# Mutants of a nanobody designed against ClpS

The target was the bacterial ATP-dependent Clp protease adapter protein ClpS: MSKQKELFANEEIAEAEKTKLQPPPMYKVVLNNDDYTPMEFVVEVLQKFFGMDLDKATQVMLSVHYSGKGVCGTFTAEIAETKVVQVNTYARNNEHPLLCTMEKA

The starting nanobody (VHH) had 117 residues: EVQLVESGGGLVQPGRSLTLSCAASGSISSYAIMGWYRQAPGKQRELVAAIVRSVGYYADSVKGRFTISRDNAKNSIYLQMNSLRPEDTALYYCARHGYTKYEKTYWGQGTQVTVSS

Backbone model:
Amino acid sequence: MSKQKELFANEEIAEAEKTKLQPPPMYKVVLNNDDYTPMEFVVEVLQKFFGMDLDKATQVMLSVHYSGKGVCGTFTAEIAETKVVQVNTYARNNEHPLLCTMEKA
Amino acid sequence: EVQLVESGGGLVQPGRSLTLSCAASGSISSYAIMGWYRQAPGKQRELVAAIVRSVGYYADSVKGRFTISRDNAKNSIYLQMNSLRPEDTALYYCARHGYTKYEKTYWGQGTQVTVSS
């Protein structure tokens, strides 16, 4: 086997071992803007589900309103999924279309 | 009803500074969202900066150059505009937004800022 083929094989093995040992991927939990959800409800959600104080929740709410989305936090996949479900369920129970999503960080 | 009156606009050279003021008639809750918007000819009105209580938010195009501030005693907000560029040329509006879906947005008449050599 040529040194070049052996080198490519060694890189593939090293990359696989590196991937196996790396921490799990992280996800951003995101609130998305819409024309109907009150800004005060967005602030409430950020405080209730993400533990933000009033100033931080306000900053994220303004980002949702003016930039189209706001990052609520970064979590492992299982925690991010739980947050997304909790927020969306809460929003629908309060008759708001607020959409919470997750995306790879 | 809220009336908003802007002032401080004018013609300035690039790199210079201006301070815009917006005085509100009547009492304004510190929880109301106050904002500066601008509209250049042929373009849509765009956010420049917003403030709720002491929390400021800025458009990317003005971050680091513009500062919004609020003086509750004078029922006023301000926009400090530094390092002005020709692209900042626009009619600048003060606005008061509803924090809830039931509140009306109030707009001022605007003050012109022209940045030209």
């Amino acid at each position: 086997m040529s040194k070049q083929k052996e080198l490519f094989a060694n890189e593939e093995i090293a990359e696989a071992e590196k991937t196996k040992l790396q921490p799990p991927p992280m996800y951003k939990v995101v609130l998305n803007n819409d024309d109907y959800t009150p800004m005060e409800f967005v602030v409430e959600v950020l405080q209730k589900f993400f533990g933000m104080d009033l100033d931080k929740a306000t900053q994220v709410m303004l980002s949702v309103h003016y930039s189209g989305k706001g990052v609520c936090g970064t979590f492992t996949a299982e925690i991010a999924e739980t947050k997304v479900v909790q927020v969306n369920t809460y929003a629908r129970n309060n008759e708001h279309p607020l959409l919470c999503t997750m995306e790879k960080a | 009803e809220v009336q908003l009156v802007e002032s401080g606009g004018g013609l300035v050279q690039p790199g210079r500074s201006l301070t815009l003021s917006c005085a509100a008639s009547g009492s304004i809750s510190s929880y109301a969202i106050m904002g500066w918007y601008r509209q250049a000819p042929g373009k849509q009105r765009e956010l420049v900066a917003a403030i709720v209580r002491s929390v400021g938010y800025y458009a990317d195009s003005v971050k680091g150059r513009f500062t919004i501030s609020r003086d509750n005693a004078k029922n006023s907000i301000y926009l400090q505009m530094n390092s002005l560029r020709p692209e900042d040329t626009a009619l600048y509006y003060c606005a008061r937004h509803g924090y809830t879906k039931y509140e009306k947005t109030y707009w001022g008449q605007g003050t012109q800022v022209t940045v030209s050599s």

The site on ClpS comprised a helical face running from L54 to S67, a loop from D35 to P38, and the start of the adjoining helix at M39. In the starting complex, nanobody CDR2 residues V52, R53, V55 and Y57 lay along the helical face, while nanobody Y37, L47, A50 and Y57 gathered around ClpS Y66. I33 of CDR1 and Y99 of CDR3 both reached ClpS M39. Residues are numbered sequentially along each chain, not by an antibody scheme.

All structures and changes in binding described here were computational predictions, not measurements. Each mutant was built on and compared with the template, meaning the best design up to that point.

## I33L

In the starting design, CDR1 residue I33 rested against ClpS M39 and L62. Changing it to leucine gave a predicted gain, and the mutant became the template. L33 kept M39 and exchanged L62 for ClpS H65 and Y66. Leucine has the same volume as isoleucine but branches farther from the backbone, which may have suited the reach toward these two rings.

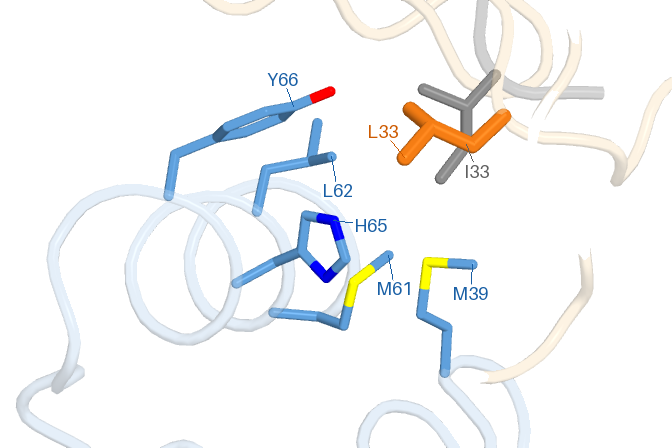
I33L beside ClpS M39, M61, L62, H65 and Y66, with the old side chain in gray, the new one in orange and target residues in blue. The close-ups each come from a single predicted structure, whose polar contacts are dashed; the text follows the consensus of the predictions, so the two can differ.

## Y99V

The backbone of CDR3 residue Y99 formed a hydrogen bond with that of ClpS M39 in the template. Valine here was predicted to be neutral and was not kept. V99 lay against ClpS P38, and the hydrogen bond was gone. The new nonpolar contact may have offset that loss, with the tyrosine ring apparently contributing little in this template.

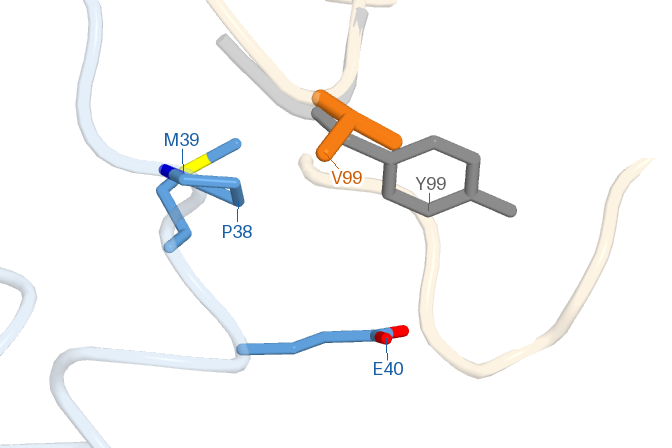
Y99V with ClpS P38, M39 and E40.

## Y102D

Farther along CDR3, Y102 leaned on ClpS Y36. Computed binding stayed about level when it was replaced by aspartate, so the template stood. D102 still touched Y36 and added a main-chain hydrogen bond with ClpS D35. Any benefit of that bond may have been cancelled by bringing two acidic residues together.

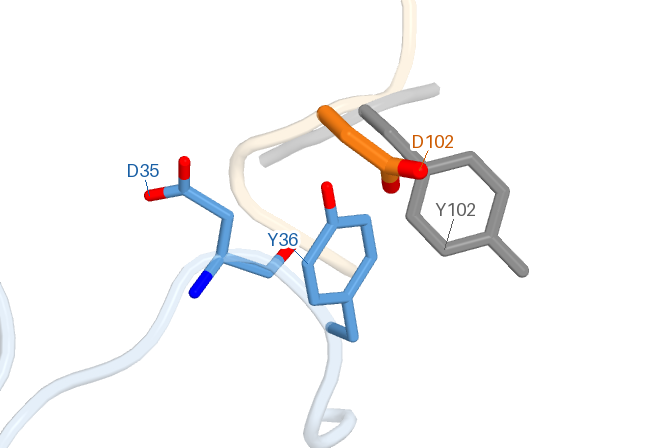
Y102D next to ClpS D35 and Y36.

## R53W

R53 in CDR2 made a salt bridge with ClpS D55, donated hydrogen bonds to T58 and the L54 backbone, and lay against both L54 and T58. The tryptophan mutant was expected to be a much weaker binder and was set aside. W53 touched L54 and D55 and retained a hydrogen bond to T58, but lacked the salt bridge and the bond to the backbone. A neutral indole with a single donor probably could not stand in for a charged guanidinium group serving several partners.

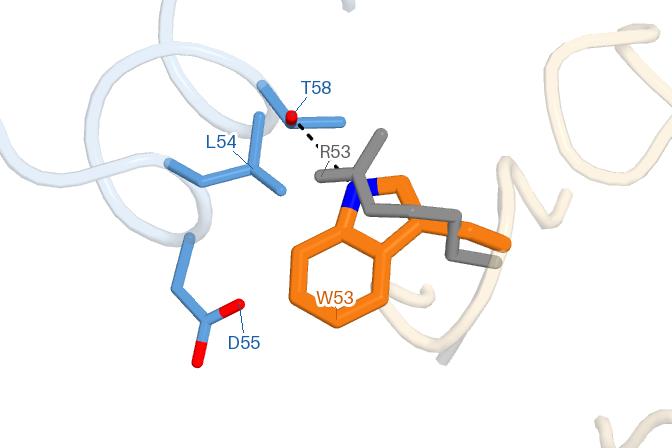
R53W against ClpS L54, D55 and T58.

## Y99M

Methionine was next placed at nanobody Y99, whose link to the target was still the backbone hydrogen bond with M39. The mutation was expected neither to help nor to hurt, and tyrosine stayed. M99 contacted ClpS E40 instead. As with valine, one modest contact seemed to have been traded for another.

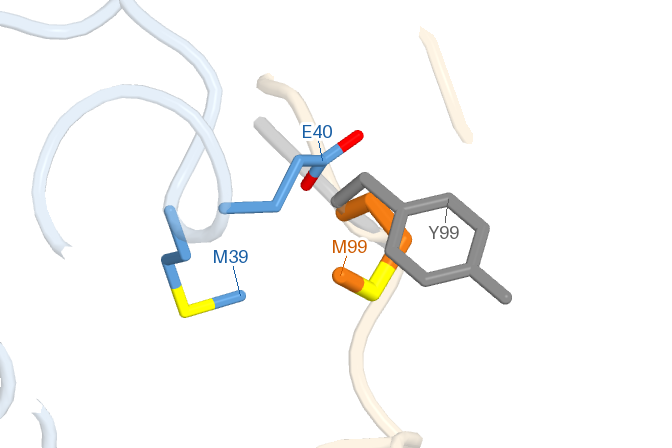
Y99M near ClpS M39 and E40.

## Y102L

This mutation put leucine in place of the CDR3 tyrosine that touched ClpS Y36. Computed binding went up, and Y102L joined I33L in the template. L102 fitted against both D35 and Y36 of the target loop. Aspartate had reached the same residues without a gain, which suggested that a compact side chain was useful here when it brought nonpolar surface and no negative charge.

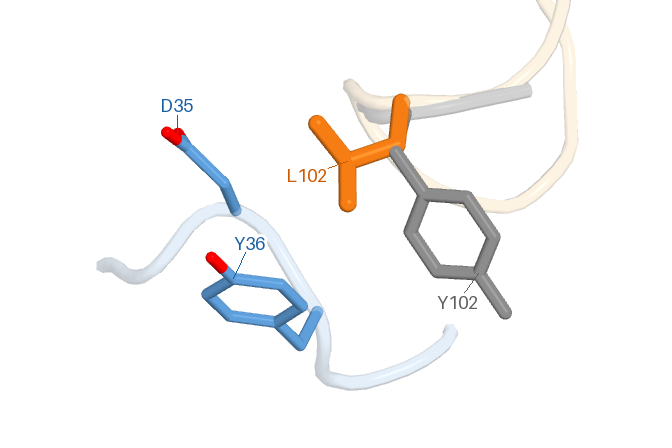
Y102L alongside ClpS D35 and Y36.

## R53K

Lysine was substituted for nanobody R53, which paired with ClpS D55 and hydrogen-bonded to T58 and the backbone of L54. The result was a large predicted loss, and arginine was retained. K53 merely rested on L54, with none of the polar interactions. Positive charge alone was evidently insufficient. Taken with the tryptophan mutant, this pointed to a need for the length of arginine and its planar array of hydrogen-bond donors.

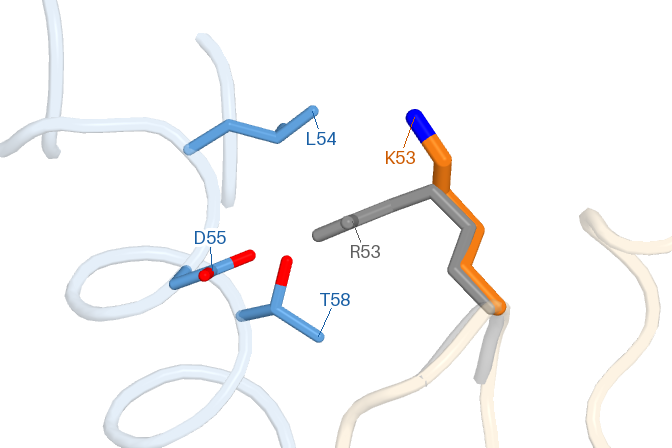
R53K with ClpS L54, D55 and T58.

## Y31I

CDR1 residue Y31 only grazed ClpS E40 and L54. Isoleucine left computed binding essentially unchanged and was not adopted. I31 made firmer contact with E40, while nanobody R53 lost its salt bridge to ClpS D55 and its hydrogen bond to the L54 backbone. Given the sensitivity of R53 to mutation, the contacts did not explain why this cost so little.

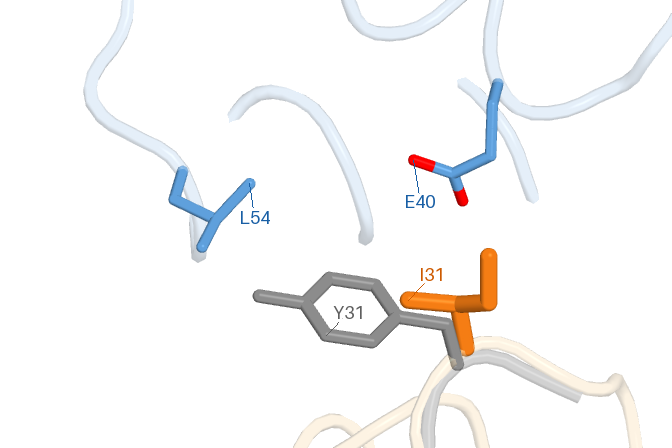
Y31I shown with ClpS E40 and L54.

## H97V

H97, near the base of CDR3, had only marginal contact with ClpS Y66. Its mutation to valine was predicted to be beneficial, making the template I33L+H97V+Y102L.

V97 was no more engaged with Y66 than histidine had been, and the differences lay elsewhere. Nanobody Y99 gave up its backbone hydrogen bond and settled against ClpS P38, M39 and M61, while nanobody L33 drew away from ClpS M39 and H65. The effect was probably indirect, with the small, β-branched valine letting CDR3 seat the Y99 ring on a largely nonpolar patch.

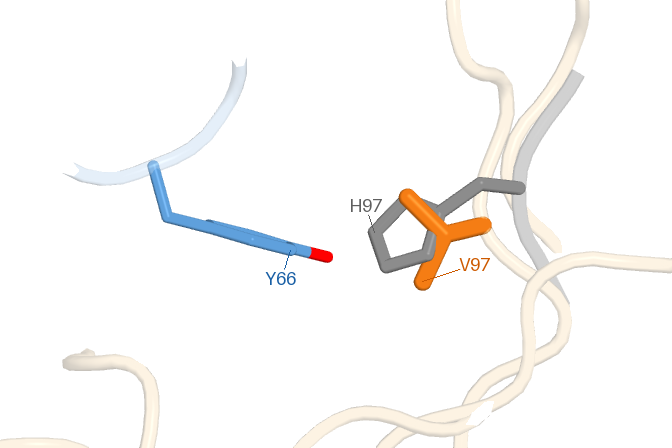
H97V and ClpS Y66.

## L102V

In the new template, CDR3 residue L102 lay against ClpS Y36. Shortening it to valine produced neither a predicted gain nor a loss, and leucine remained. V102 only brushed Y36, so close contact from this position appeared dispensable, at least once H97V was present.

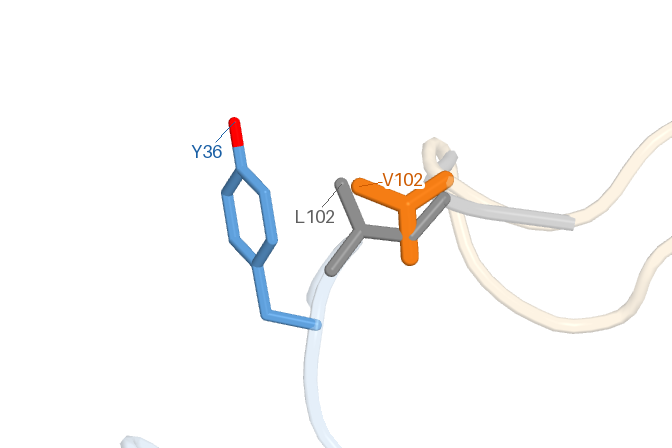
L102V beside ClpS Y36.

## V55L

V55 of CDR2 sat on the target helix among D55, T58 and Q59. Leucine was expected to hurt binding and was not carried forward. L55 still met ClpS D55 and T58 but no longer Q59. The longer side chain probably fitted less well where valine had been able to span neighboring helical turns.

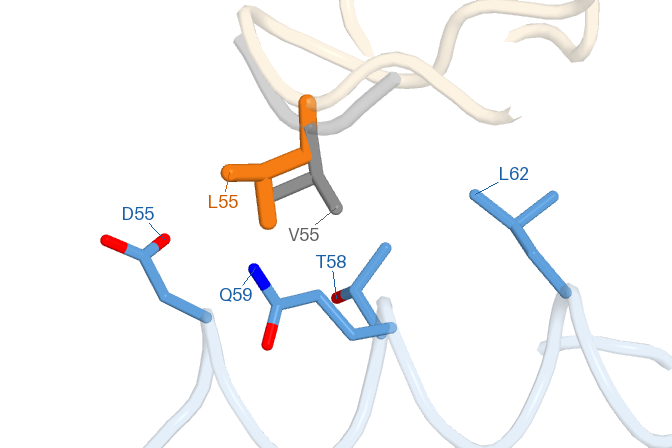
V55L with ClpS D55, T58, Q59 and L62.

## T100N

T100 in CDR3 contacted ClpS Y36. The asparagine mutant was expected to bind about as well as the template, which was left unchanged. N100 preserved the contact and added a hydrogen bond to the Y36 backbone. Such a bond replaces bonds to water, which may be why it brought no net advantage.

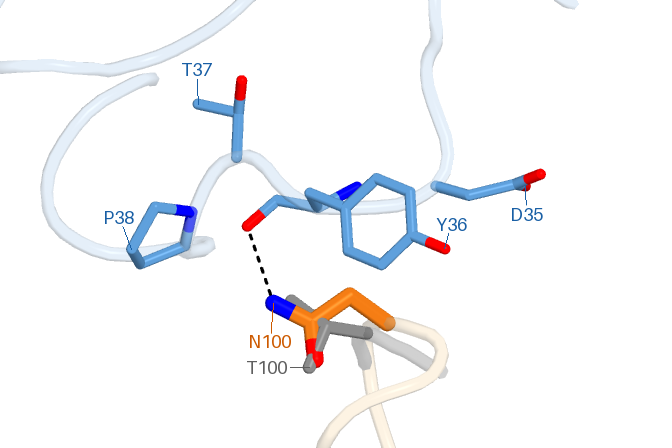
T100N at the ClpS loop of D35, Y36, T37 and P38.

## Y99F

Nanobody Y99 now nestled among ClpS P38, M39, M61 and H65. Removing its hydroxyl by mutation to phenylalanine was predicted to be neutral, and the template kept tyrosine. F99 had the same partners, and nanobody V52 picked up a contact with ClpS M39. The ring, rather than the hydroxyl, seemed to be what this patch used.

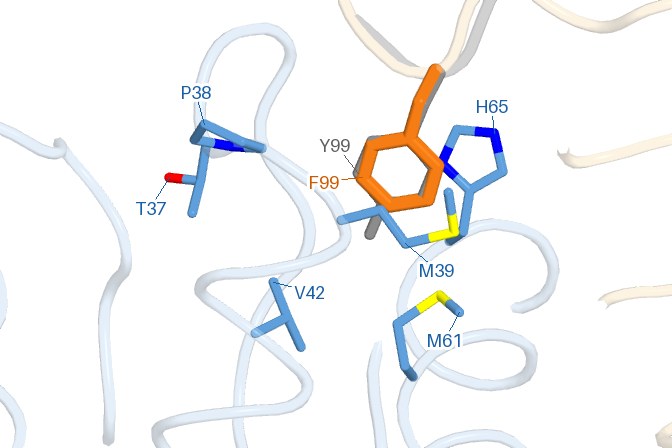
Y99F among ClpS T37, P38, M39, V42, M61 and H65.

## V97K

Lysine was introduced at CDR3 residue V97, which scarcely reached ClpS Y66. Computed binding went down sharply, and the mutant was dropped. K97 found no stable partner on the target. Nanobody Y99 lost ClpS M61 and H65, and nanobody K101 lost its main-chain hydrogen bond with ClpS D35. New contacts formed from K101 to ClpS H65 and from nanobody L33 to ClpS M39, but did not compensate. A long, charged side chain likely disturbed the arrangement of CDR3, consistent with position 97 acting through its neighbors.

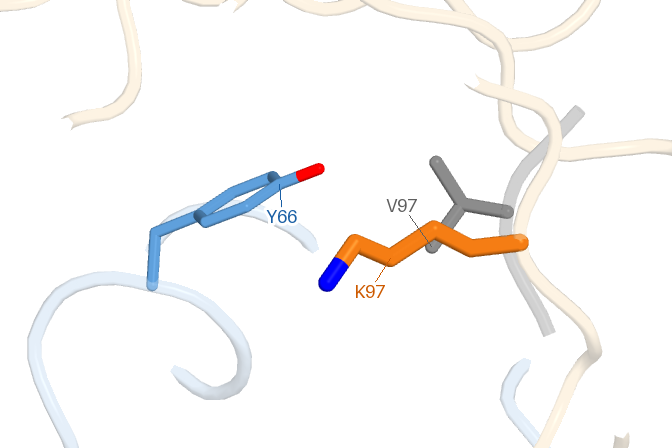
V97K shown with ClpS Y66.

## L33Y

CDR1 residue L33 rested only on ClpS Y66 in this template. Tyrosine at this position was predicted to be deleterious, so leucine stayed. Y33 touched ClpS L62, H65 and Y66 and hydrogen-bonded to the latter two, and nanobody V52 gained contacts with ClpS M39 and L62. However, the salt bridge from nanobody R53 to ClpS D55 disappeared. The bulky ring may have shifted the nanobody on the helix, although Y31I had lost that bridge without penalty, so the contacts gave only a partial explanation.

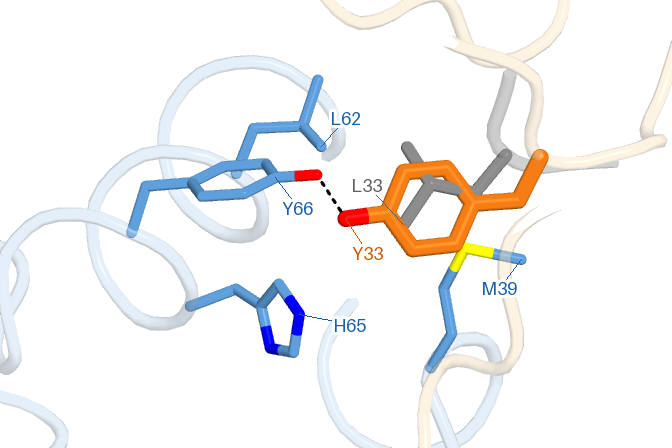
L33Y next to ClpS M39, L62, H65 and Y66.

## T100V

Exchanging CDR3 residue T100, which lay on ClpS Y36, for valine swapped a hydroxyl for a methyl group. This was expected to hurt binding greatly, and threonine was kept. V100 had no persistent contact with the target, and nanobody L102 also came off Y36. Since asparagine had been tolerated and valine is nearly the shape of threonine, a polar group here probably helped hold CDR3 against the target loop.

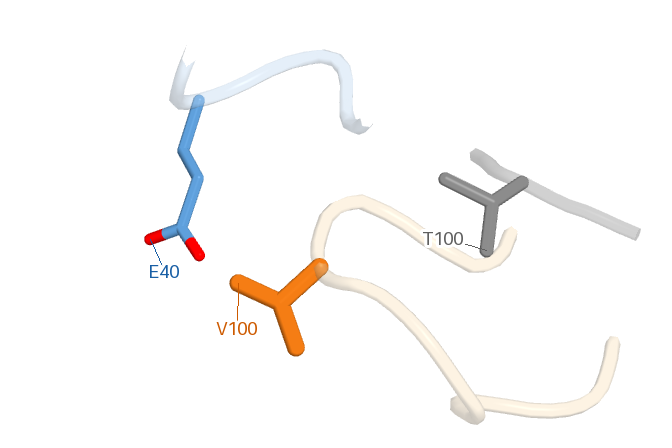
T100V with ClpS E40, the previous nanobody superimposed on the mutant's pose.

## Y99R

Arginine replaced the nanobody Y99 ring that lay against ClpS P38, M39, M61 and H65. A predicted loss followed, and the template was retained. R99 left that patch to form a salt bridge with ClpS E40. Nanobody L33 gained ClpS M39 and L62, and nanobody V52 also reached L62. The ion pair, presumably more exposed to water, seemed a poor return for the aromatic contact.

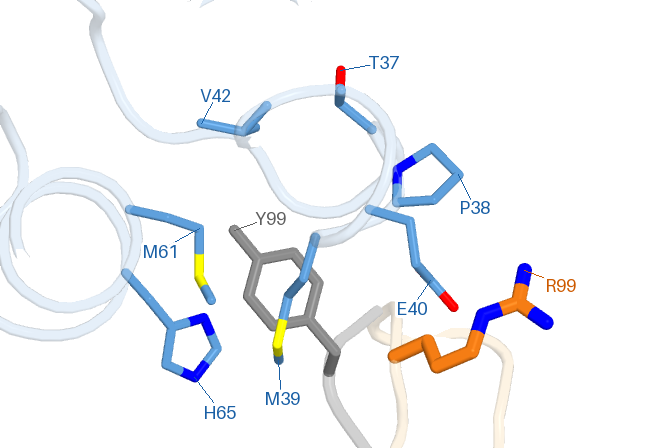
Y99R with ClpS T37, P38, M39, E40, V42, M61 and H65.

## Y99L

The same CDR3 tyrosine, in contact with ClpS P38, M39, M61 and H65, was changed to leucine. The mutant was expected to be a weaker binder and was not kept. L99 held M39 and H65 but missed P38 and M61. Elsewhere, nanobody L33 reached ClpS L62 and nanobody T100 reached ClpS D35, while nanobody L102 parted from ClpS Y36. Set beside phenylalanine, this suggested that hydrophobicity alone was not enough and that covering the patch took a broad, flat ring.

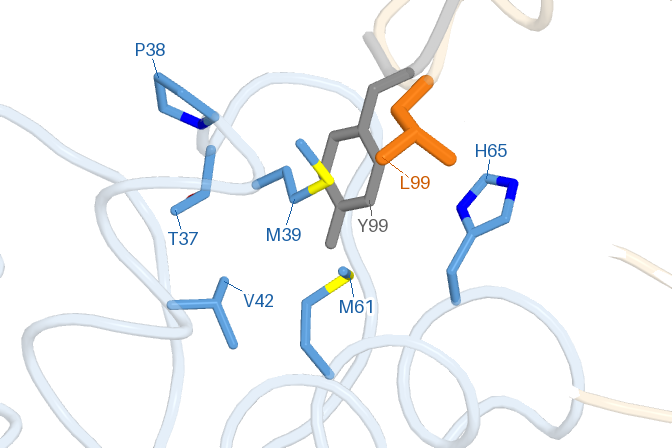
Y99L amid ClpS T37, P38, M39, V42, M61 and H65.

## I33L+H97V+Y102L

The best design of the series was I33L+H97V+Y102L. It was expected to be a much stronger binder than the starting nanobody, and its interface was predicted with confidence.

Its sequence was: EVQLVESGGGLVQPGRSLTLSCAASGSISSYALMGWYRQAPGKQRELVAAIVRSVGYYADSVKGRFTISRDNAKNSIYLQMNSLRPEDTALYYCARVGYTKLEKTYWGQGTQVTVSS

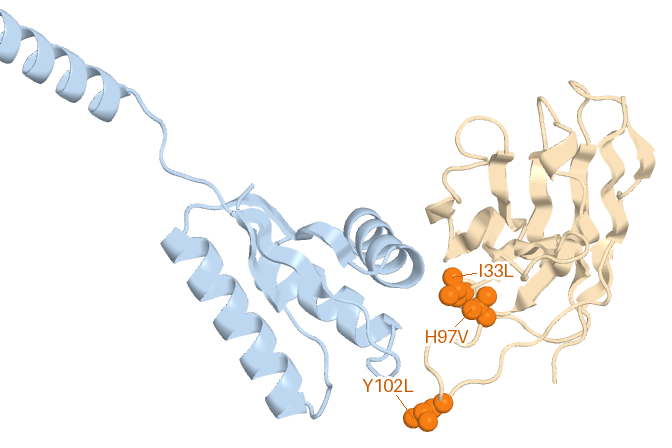
The whole final complex, with ClpS in pale blue, the nanobody in pale orange and the side chains of I33L+H97V+Y102L as orange spheres.

Along the ClpS helix, the predictions favored arginine at nanobody position 53, engaging target L54, D55 and T58, and a compact valine at nanobody position 55. ClpS Y66 was held by a hydrogen bond from nanobody Y37 and by contacts with L33, L47, A50 and Y57, the last also hydrogen-bonding to ClpS S67. Of that group only position 33 was varied, and leucine was preferred to isoleucine or tyrosine.

In CDR3, the predictions favored a small nonpolar residue at 97 and, with that valine in place, an aromatic ring at 99 to cover ClpS P38, M39, M61 and H65. Position 99 had tolerated nonaromatic side chains before H97V, so its preference appeared to depend on the surrounding loop. Facing ClpS D35 and Y36, they favored a small polar residue at 100, either threonine or asparagine, and leucine or valine at 102. Between these, the unmutated nanobody K101 made a salt bridge and a main-chain hydrogen bond with D35.

The predictions weighed most heavily against lysine or tryptophan at 53, lysine at 97 and valine at 100. They also disfavored extra bulk at 33 or 55 and loss of the seated ring at 99, even where a mutant gained hydrogen bonds or a salt bridge in exchange.